The starting design is a 76-residue helical minibinder modeled against a phosphotyrosine protein phosphatase I domain-containing protein from an unclassified Parcubacteria group organism.

Target sequence: MEPRIILFVCNGNIHRSVVAEVRCRQALIELGLGESYIVISRGVQGSIDGSDPTKHRNLQDYPVWTEVKLSLDDLGIDISGVNRTPITLGDVESADTIIVMSTDVLNGSKDIGDECLRVQFLQFFHKMHLFLELENSKEGIDDCGETGRQPKYREVNEQICRVIDHNIQTIIAWCDT

Starting binder sequence: MTYEEQVEEEIELLEEYAERYGVDVEPLKRKLRAAYEAYDATRDEDGEDYDEDAYFNFNDVAFDIRDFRKALRASE

Here is the predicted structure of the unmutated complex.
Amino acid sequence: MEPRIILFVCNGNIHRSVVAEVRCRQALIELGLGESYIVISRGVQGSIDGSDPTKHRNLQDYPVWTEVKLSLDDLGIDISGVNRTPITLGDVESADTIIVMSTDVLNGSKDIGDECLRVQFLQFFHKMHLFLELENSKEGIDDCGETGRQPKYREVNEQICRVIDHNIQTIIAWCDT
Amino acid sequence: MTYEEQVEEEIELLEEYAERYGVDVEPLKRKLRAAYEAYDATRDEDGEDYDEDAYFNFNDVAFDIRDFRKALRASE
């Protein structure tokens, strides 16, 4: 039987969705399900117009990286080799569930307009969930950005990991529908 | 795509589900149009200012529709 595909999405695919991807994969492995699931992550940024992904820095290029990495190391998460990847129709079609880190990535905002998932992929909205729906919330995970401070990054990293750890069975159940 | 166009596409998709599953979607269509119109009325011309409660309500209706469609698909 082919593995189910869990797809995490944020704006840039440099932080939030990558942390979620790595932690979700770890949690599945700890349950003995590592071969039953493929976990991937993508970003909406650059997904329509093919804008050059190298115009946006990866997280390791941010001034706060060495401090942020300490938070990730404490959590056992290694994202140092990550290259941001814009989402494609093929990614959406192949995914069994799509977990979206924030409301602007899903539904749009002044900054994310037509690149948001609901506009691009309306017919697949039935398999899309906001990440914090796992906690009965319709809020998003904060985007720390280049100006974010290390304590905020640590807070967000810990939040993502905690939510996944507490709700891994719900994530699994989302793949079946 | 404008929000108005997006709403019309969502309504068309609801109508496809109504046909496929034999269900009444008119209440959801009315709810979606009403939520969109309420949200749209609060936006400035550039879309940079709007009523956040109206925005969240519009998004809540979209999630209700998602859940409705998801439940119908699960019944197959």

The binder's third helix makes most of the contacts. Its A62 rests on target R118 and F125, and its F63 lies against target L106, F125, L130 and K138. Binder D60 and R66 form salt bridges with target K138 and E133, while binder K70 and R73 hydrogen bond to target H126. From the first helix, binder Q6, E10 and L13 cover target V119, L122 and Q123.

All structures and effects on binding described here are computed, and none has been tested experimentally. Each trial makes substitutions in the template, the best design so far, which is initially the starting design.

Trial 1 introduces A62L+R73E, and the predicted effect on binding is a large reduction. In the template, A62 touches target R118 and F125, and R73 hydrogen bonds to target H126. The variant cannot be placed reliably on the target, so its contacts are unknown. Either the branched leucine or the charge reversal could be responsible.

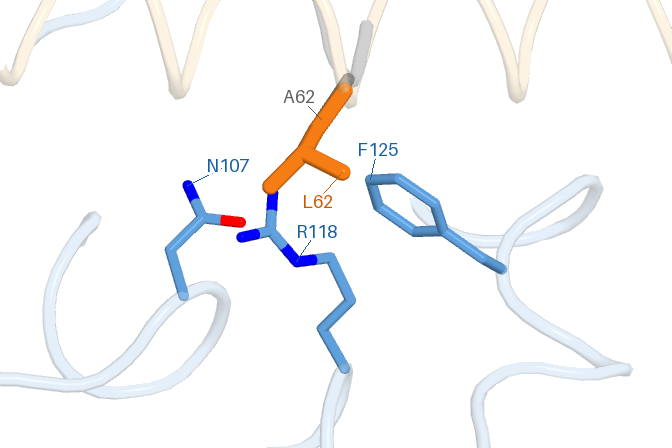
A62L is overlaid on the template's pose near target N107, R118 and F125, with the old side chain gray, the new one orange and target residues blue. The close-ups each come from a single predicted structure, whose polar contacts are dashed; the text counts only contacts that most of the models share.

In trial 2, E10Q is predicted to be detrimental to binding. Glutamine keeps the shape of glutamate without its charge, and both lie against target L122. Binder R69 even gains hydrogen bonds to the backbone of target L122 and Q123. The contacts do not explain the decline, although the lost charge may matter with target R118 nearby.

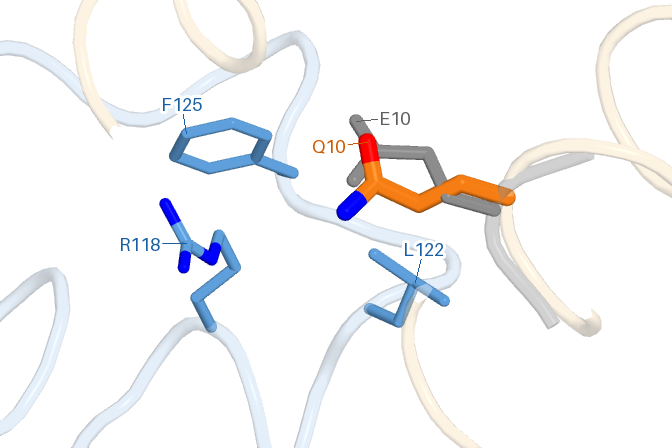
E10Q is shown with target R118, L122 and F125.

In trial 3, R69N appears to compromise binding in the model. Arginine only grazes target L122 and F125, and the shorter asparagine grazes H126 instead. Among other shifts, binder K70 loses its hydrogen bond to the target H126 backbone and its packing against T177. A residue with little direct contact may thus influence how its neighbors sit.

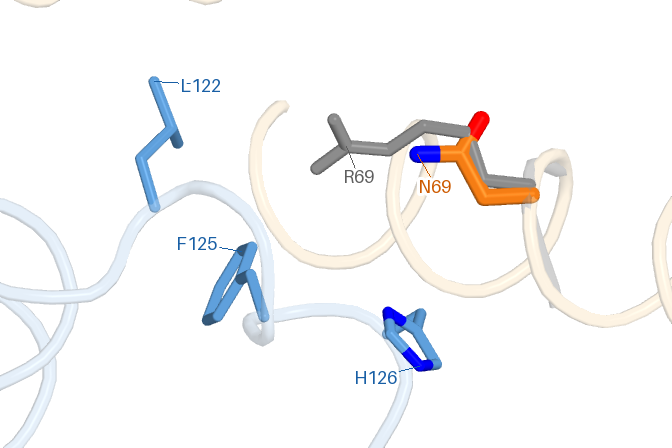
R69N is shown with target L122, F125 and H126.

Trial 4 makes A62F, and its predicted effect is an improvement. Phenylalanine retains alanine's contacts with target R118 and F125 and also reaches L122. Binder E9 now meets L122 as well, and binder N59 hydrogen bonds to target R118. The ring probably fills a largely nonpolar space that a methyl group leaves open. This variant becomes the template.

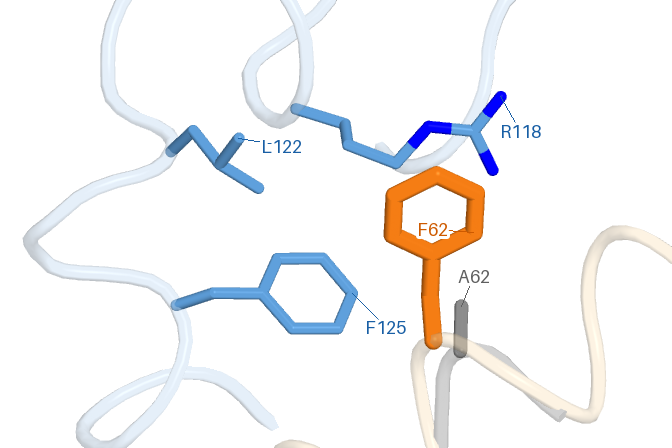
A62F is shown with target R118, L122 and F125.

In trial 5, E9D+K70E is expected to be strongly detrimental. The template's E9 lies against target L122, and its K70 hydrogen bonds to target T177 and the H126 backbone. No dependable pose emerges for the variant. Glutamate cannot donate hydrogen bonds as lysine does, and aspartate has less reach than glutamate, but the two effects cannot be separated.

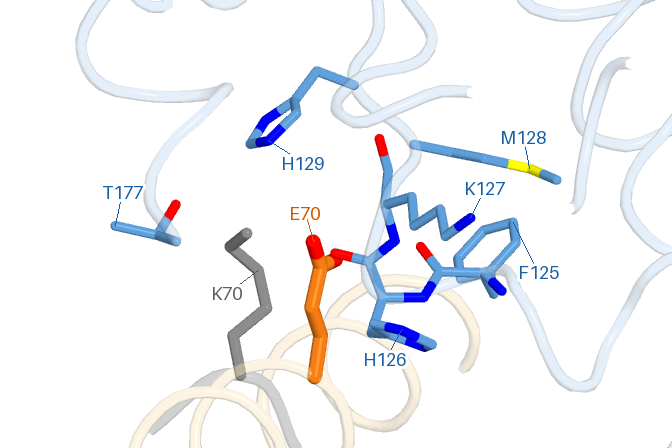
K70E is overlaid on the template's pose near target H126, H129 and T177.

In trial 6, F63K+R69F appears to compromise modeled binding severely. F63 had covered target L106, F125, L130 and K138, whereas R69 had only brushed target L122 and H126. The variant's placement is uncertain. Putting a positive charge on a hydrophobic patch beside target K138 is a plausible cause, though R69F may contribute.

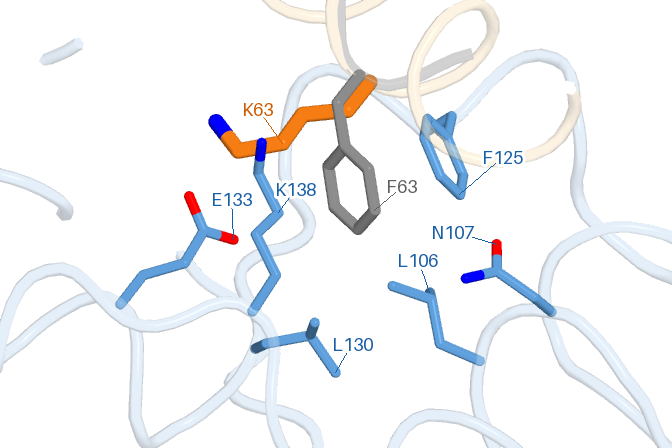
F63K is overlaid on the template's pose near target L106, F125, L130 and K138.

Trial 7 introduces E48D+F62E, with a predicted reduction in binding. In a binder loop, D48 keeps the contact with target K110 and adds a salt bridge to it. E62 forms a salt bridge with target R118, still touches F125 and picks up N107, but gives up L122. Binder E9 also leaves L122, and the hydrogen bond from binder N59 moves from target R118 to N107. The new ion pairs may not repay the loss of nonpolar packing.

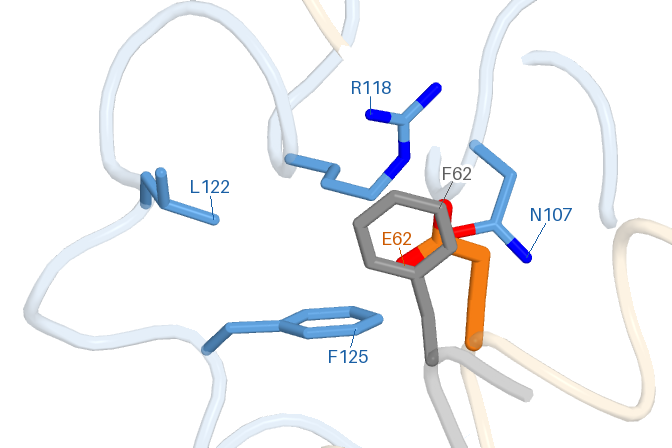
F62E is shown with target N107, R118, L122 and F125.

In trial 8, F56E+R73H is predicted to be strongly beneficial. Neither residue at binder position 56 makes a lasting target contact. H73 stays against target H126 without arginine's hydrogen bond, binder R69 gains contact with target Q123, and binder F63 loses contact with target F125. These shifts do not account for so large a gain, and neither substitution can be credited alone. Both enter the template.

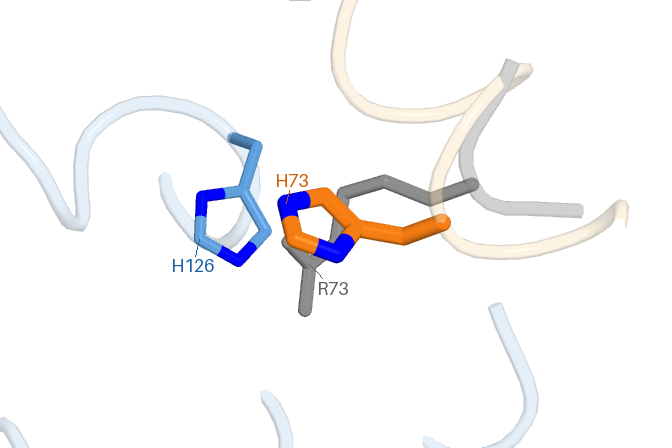
R73H is shown with target H126.

In trial 9, Q6E+Y17Q appears to weaken predicted binding greatly. In the template, Q6 hydrogen bonds to target R118 and rests on V119, while Y17 lies at the fringe of target H126. Glutamate might seem a natural partner for R118, yet the variant has no convincing pose. Which substitution causes this remains unresolved.

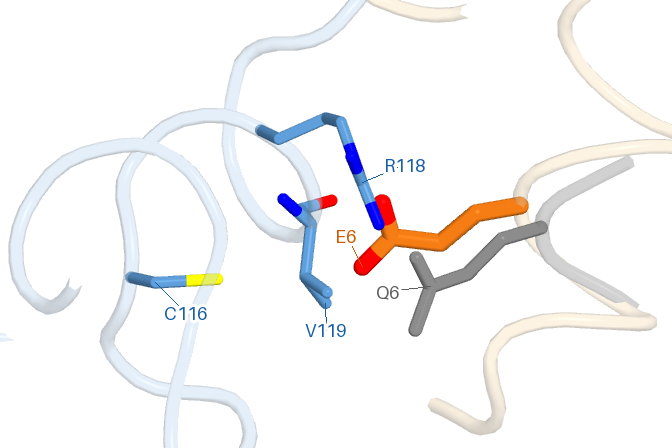
Q6E is overlaid on the template's pose near target C116, R118 and V119.

Trial 10 makes K70R, and the predicted effect is neutral. Arginine preserves hydrogen bonding to target H126 and T177, adds a hydrogen bond to H129, and packs against both histidines. Meanwhile, binder E9 and F62 lose contact with target L122, so a gain at one site may be offset at another. The template keeps lysine.

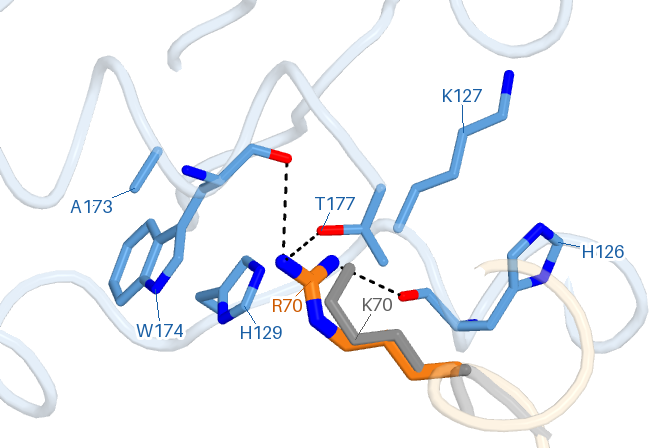
K70R is shown with target H126, H129 and T177.

In trial 11, F62T+R69S is expected to be highly detrimental. Threonine still touches target R118 and F125 but falls short of L122. Serine touches target H126 and lacks arginine's hydrogen bonds to the L122 and Q123 backbone. Binder Q6, E9 and L13 also lose contacts, although binder E10 gains a salt bridge with target R118. Shortening both side chains probably loosens the hold around target L122 and Q123.

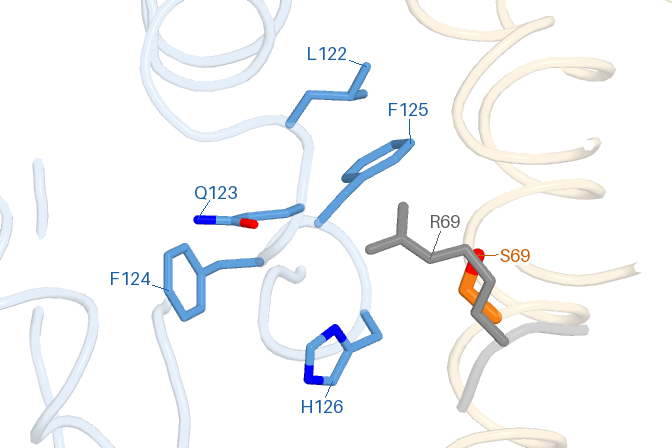
R69S is shown with target L122, Q123, F125 and H126.

In trial 12, K70L appears to compromise binding heavily in the model. Lysine had hydrogen bonded to target H126 and T177, which a leucine side chain cannot do, and the variant has no reliable pose. Together with the tolerance for arginine, this suggests that position 70 needs a long, positively charged hydrogen bond donor.

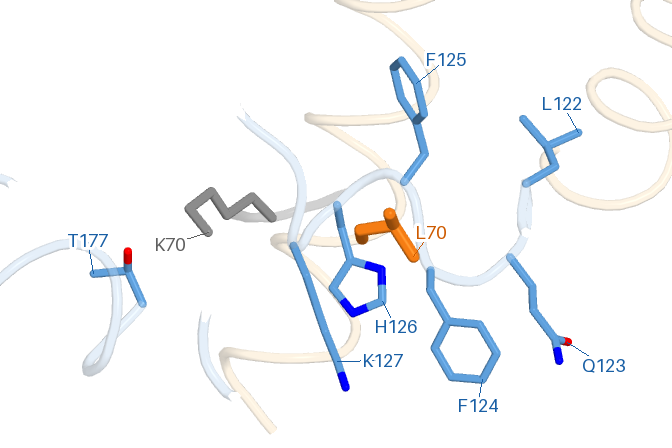
K70L is overlaid on the template's pose near target H126, K127 and T177.

Trial 13 introduces L13I+Y39L, and the predicted result is an improvement. Isoleucine covers target L122 and Q123 just as leucine did, and binder position 39, in the second helix, has no persistent target contact before or after. Binder Y55 regains a hydrogen bond to the target G108 backbone, while binder R69 stops packing against target Q123. A subtle change in helix packing is possible, but the contacts single out neither substitution. Both join the template.

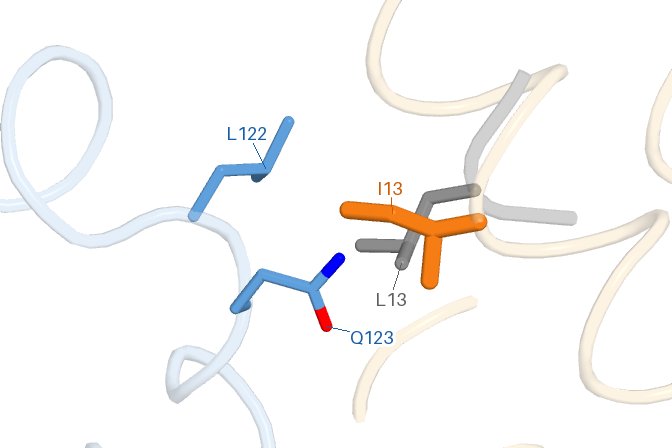
L13I is shown with target L122 and Q123.

In trial 14, F63N+R66Y is predicted to be very detrimental. F63 had covered target L106, L130 and K138. R66 had lain across target F125 and H126, hydrogen bonding to the M128 backbone and pairing with E133. The variant cannot be positioned with confidence. Asparagine offers little hydrophobic surface and tyrosine cannot replace the salt bridge, so either loss could matter.

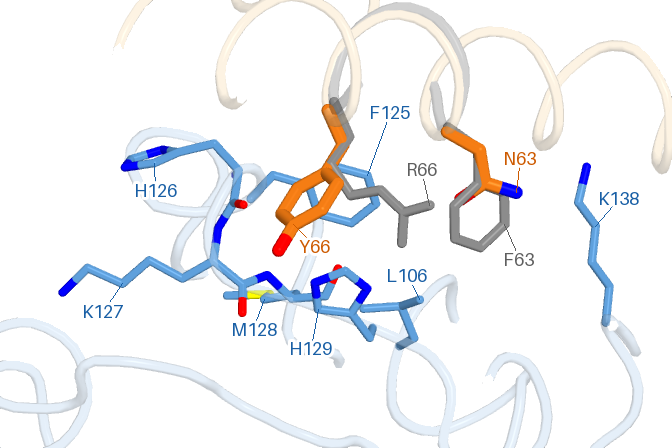
F63N+R66Y is overlaid on the template's pose near target L106, F125, H126, M128 and K138.

In trial 15, E16R appears neutral for modeled binding. Glutamate makes only glancing contact with target Q123, and arginine makes no steady contact at all. The position is probably too peripheral for its charge to matter much, and the template is unchanged.

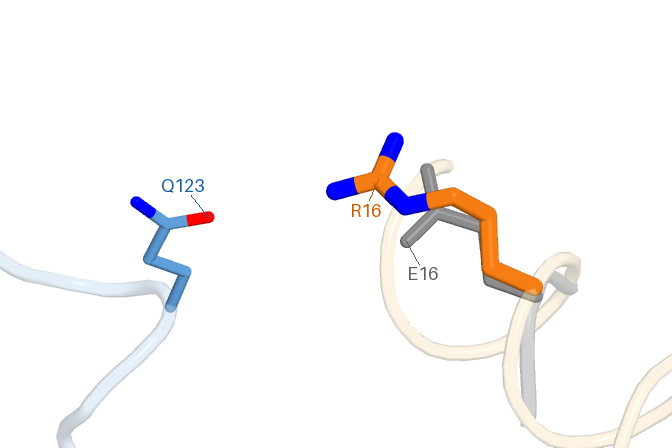
E16R is shown with target Q123.

The best design is the template from trial 13, carrying L13I+Y39L+F56E+A62F+R73H. Its modeled interface is confident, and it is predicted to bind far better than the starting design.

Final binder sequence: MTYEEQVEEEIEILEEYAERYGVDVEPLKRKLRAAYEALDATRDEDGEDYDEDAYENFNDVFFDIRDFRKALHASE

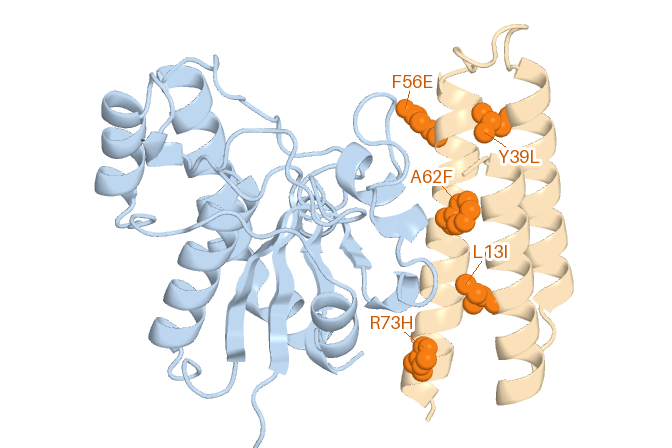
The final complex shows the target in pale blue and the binder in pale orange, with side chains that differ from the start as orange spheres.

Against this target, the predictions favor a third helix with an aromatic center and long basic side chains beside it. Phenylalanine at binder position 62, spanning target R118, L122 and F125, is the only gain traced to a single substitution. Position 70 favors lysine or arginine near target H126, H129 and T177, and position 69 favors arginine, which can reach the target L122 and Q123 backbone. Binder F63, on target L106 and L130, and binder R66, paired with target E133, also seem worth keeping, although they were changed only in combinations.

On the first helix, the predictions prefer glutamate to glutamine at position 10, and the best design places Q6 by target R118 and V119 and I13 on target L122 and Q123. H73 with E56, and I13 with L39, are supported only as pairs. The changes to avoid are a nonpolar or probably an acidic residue at 70, a short side chain at 69, and, on the evidence of paired substitutions, polar replacements at 62 and 63. Extra salt bridges alone do not ensure better predicted binding, particularly when they cost packing around target L122.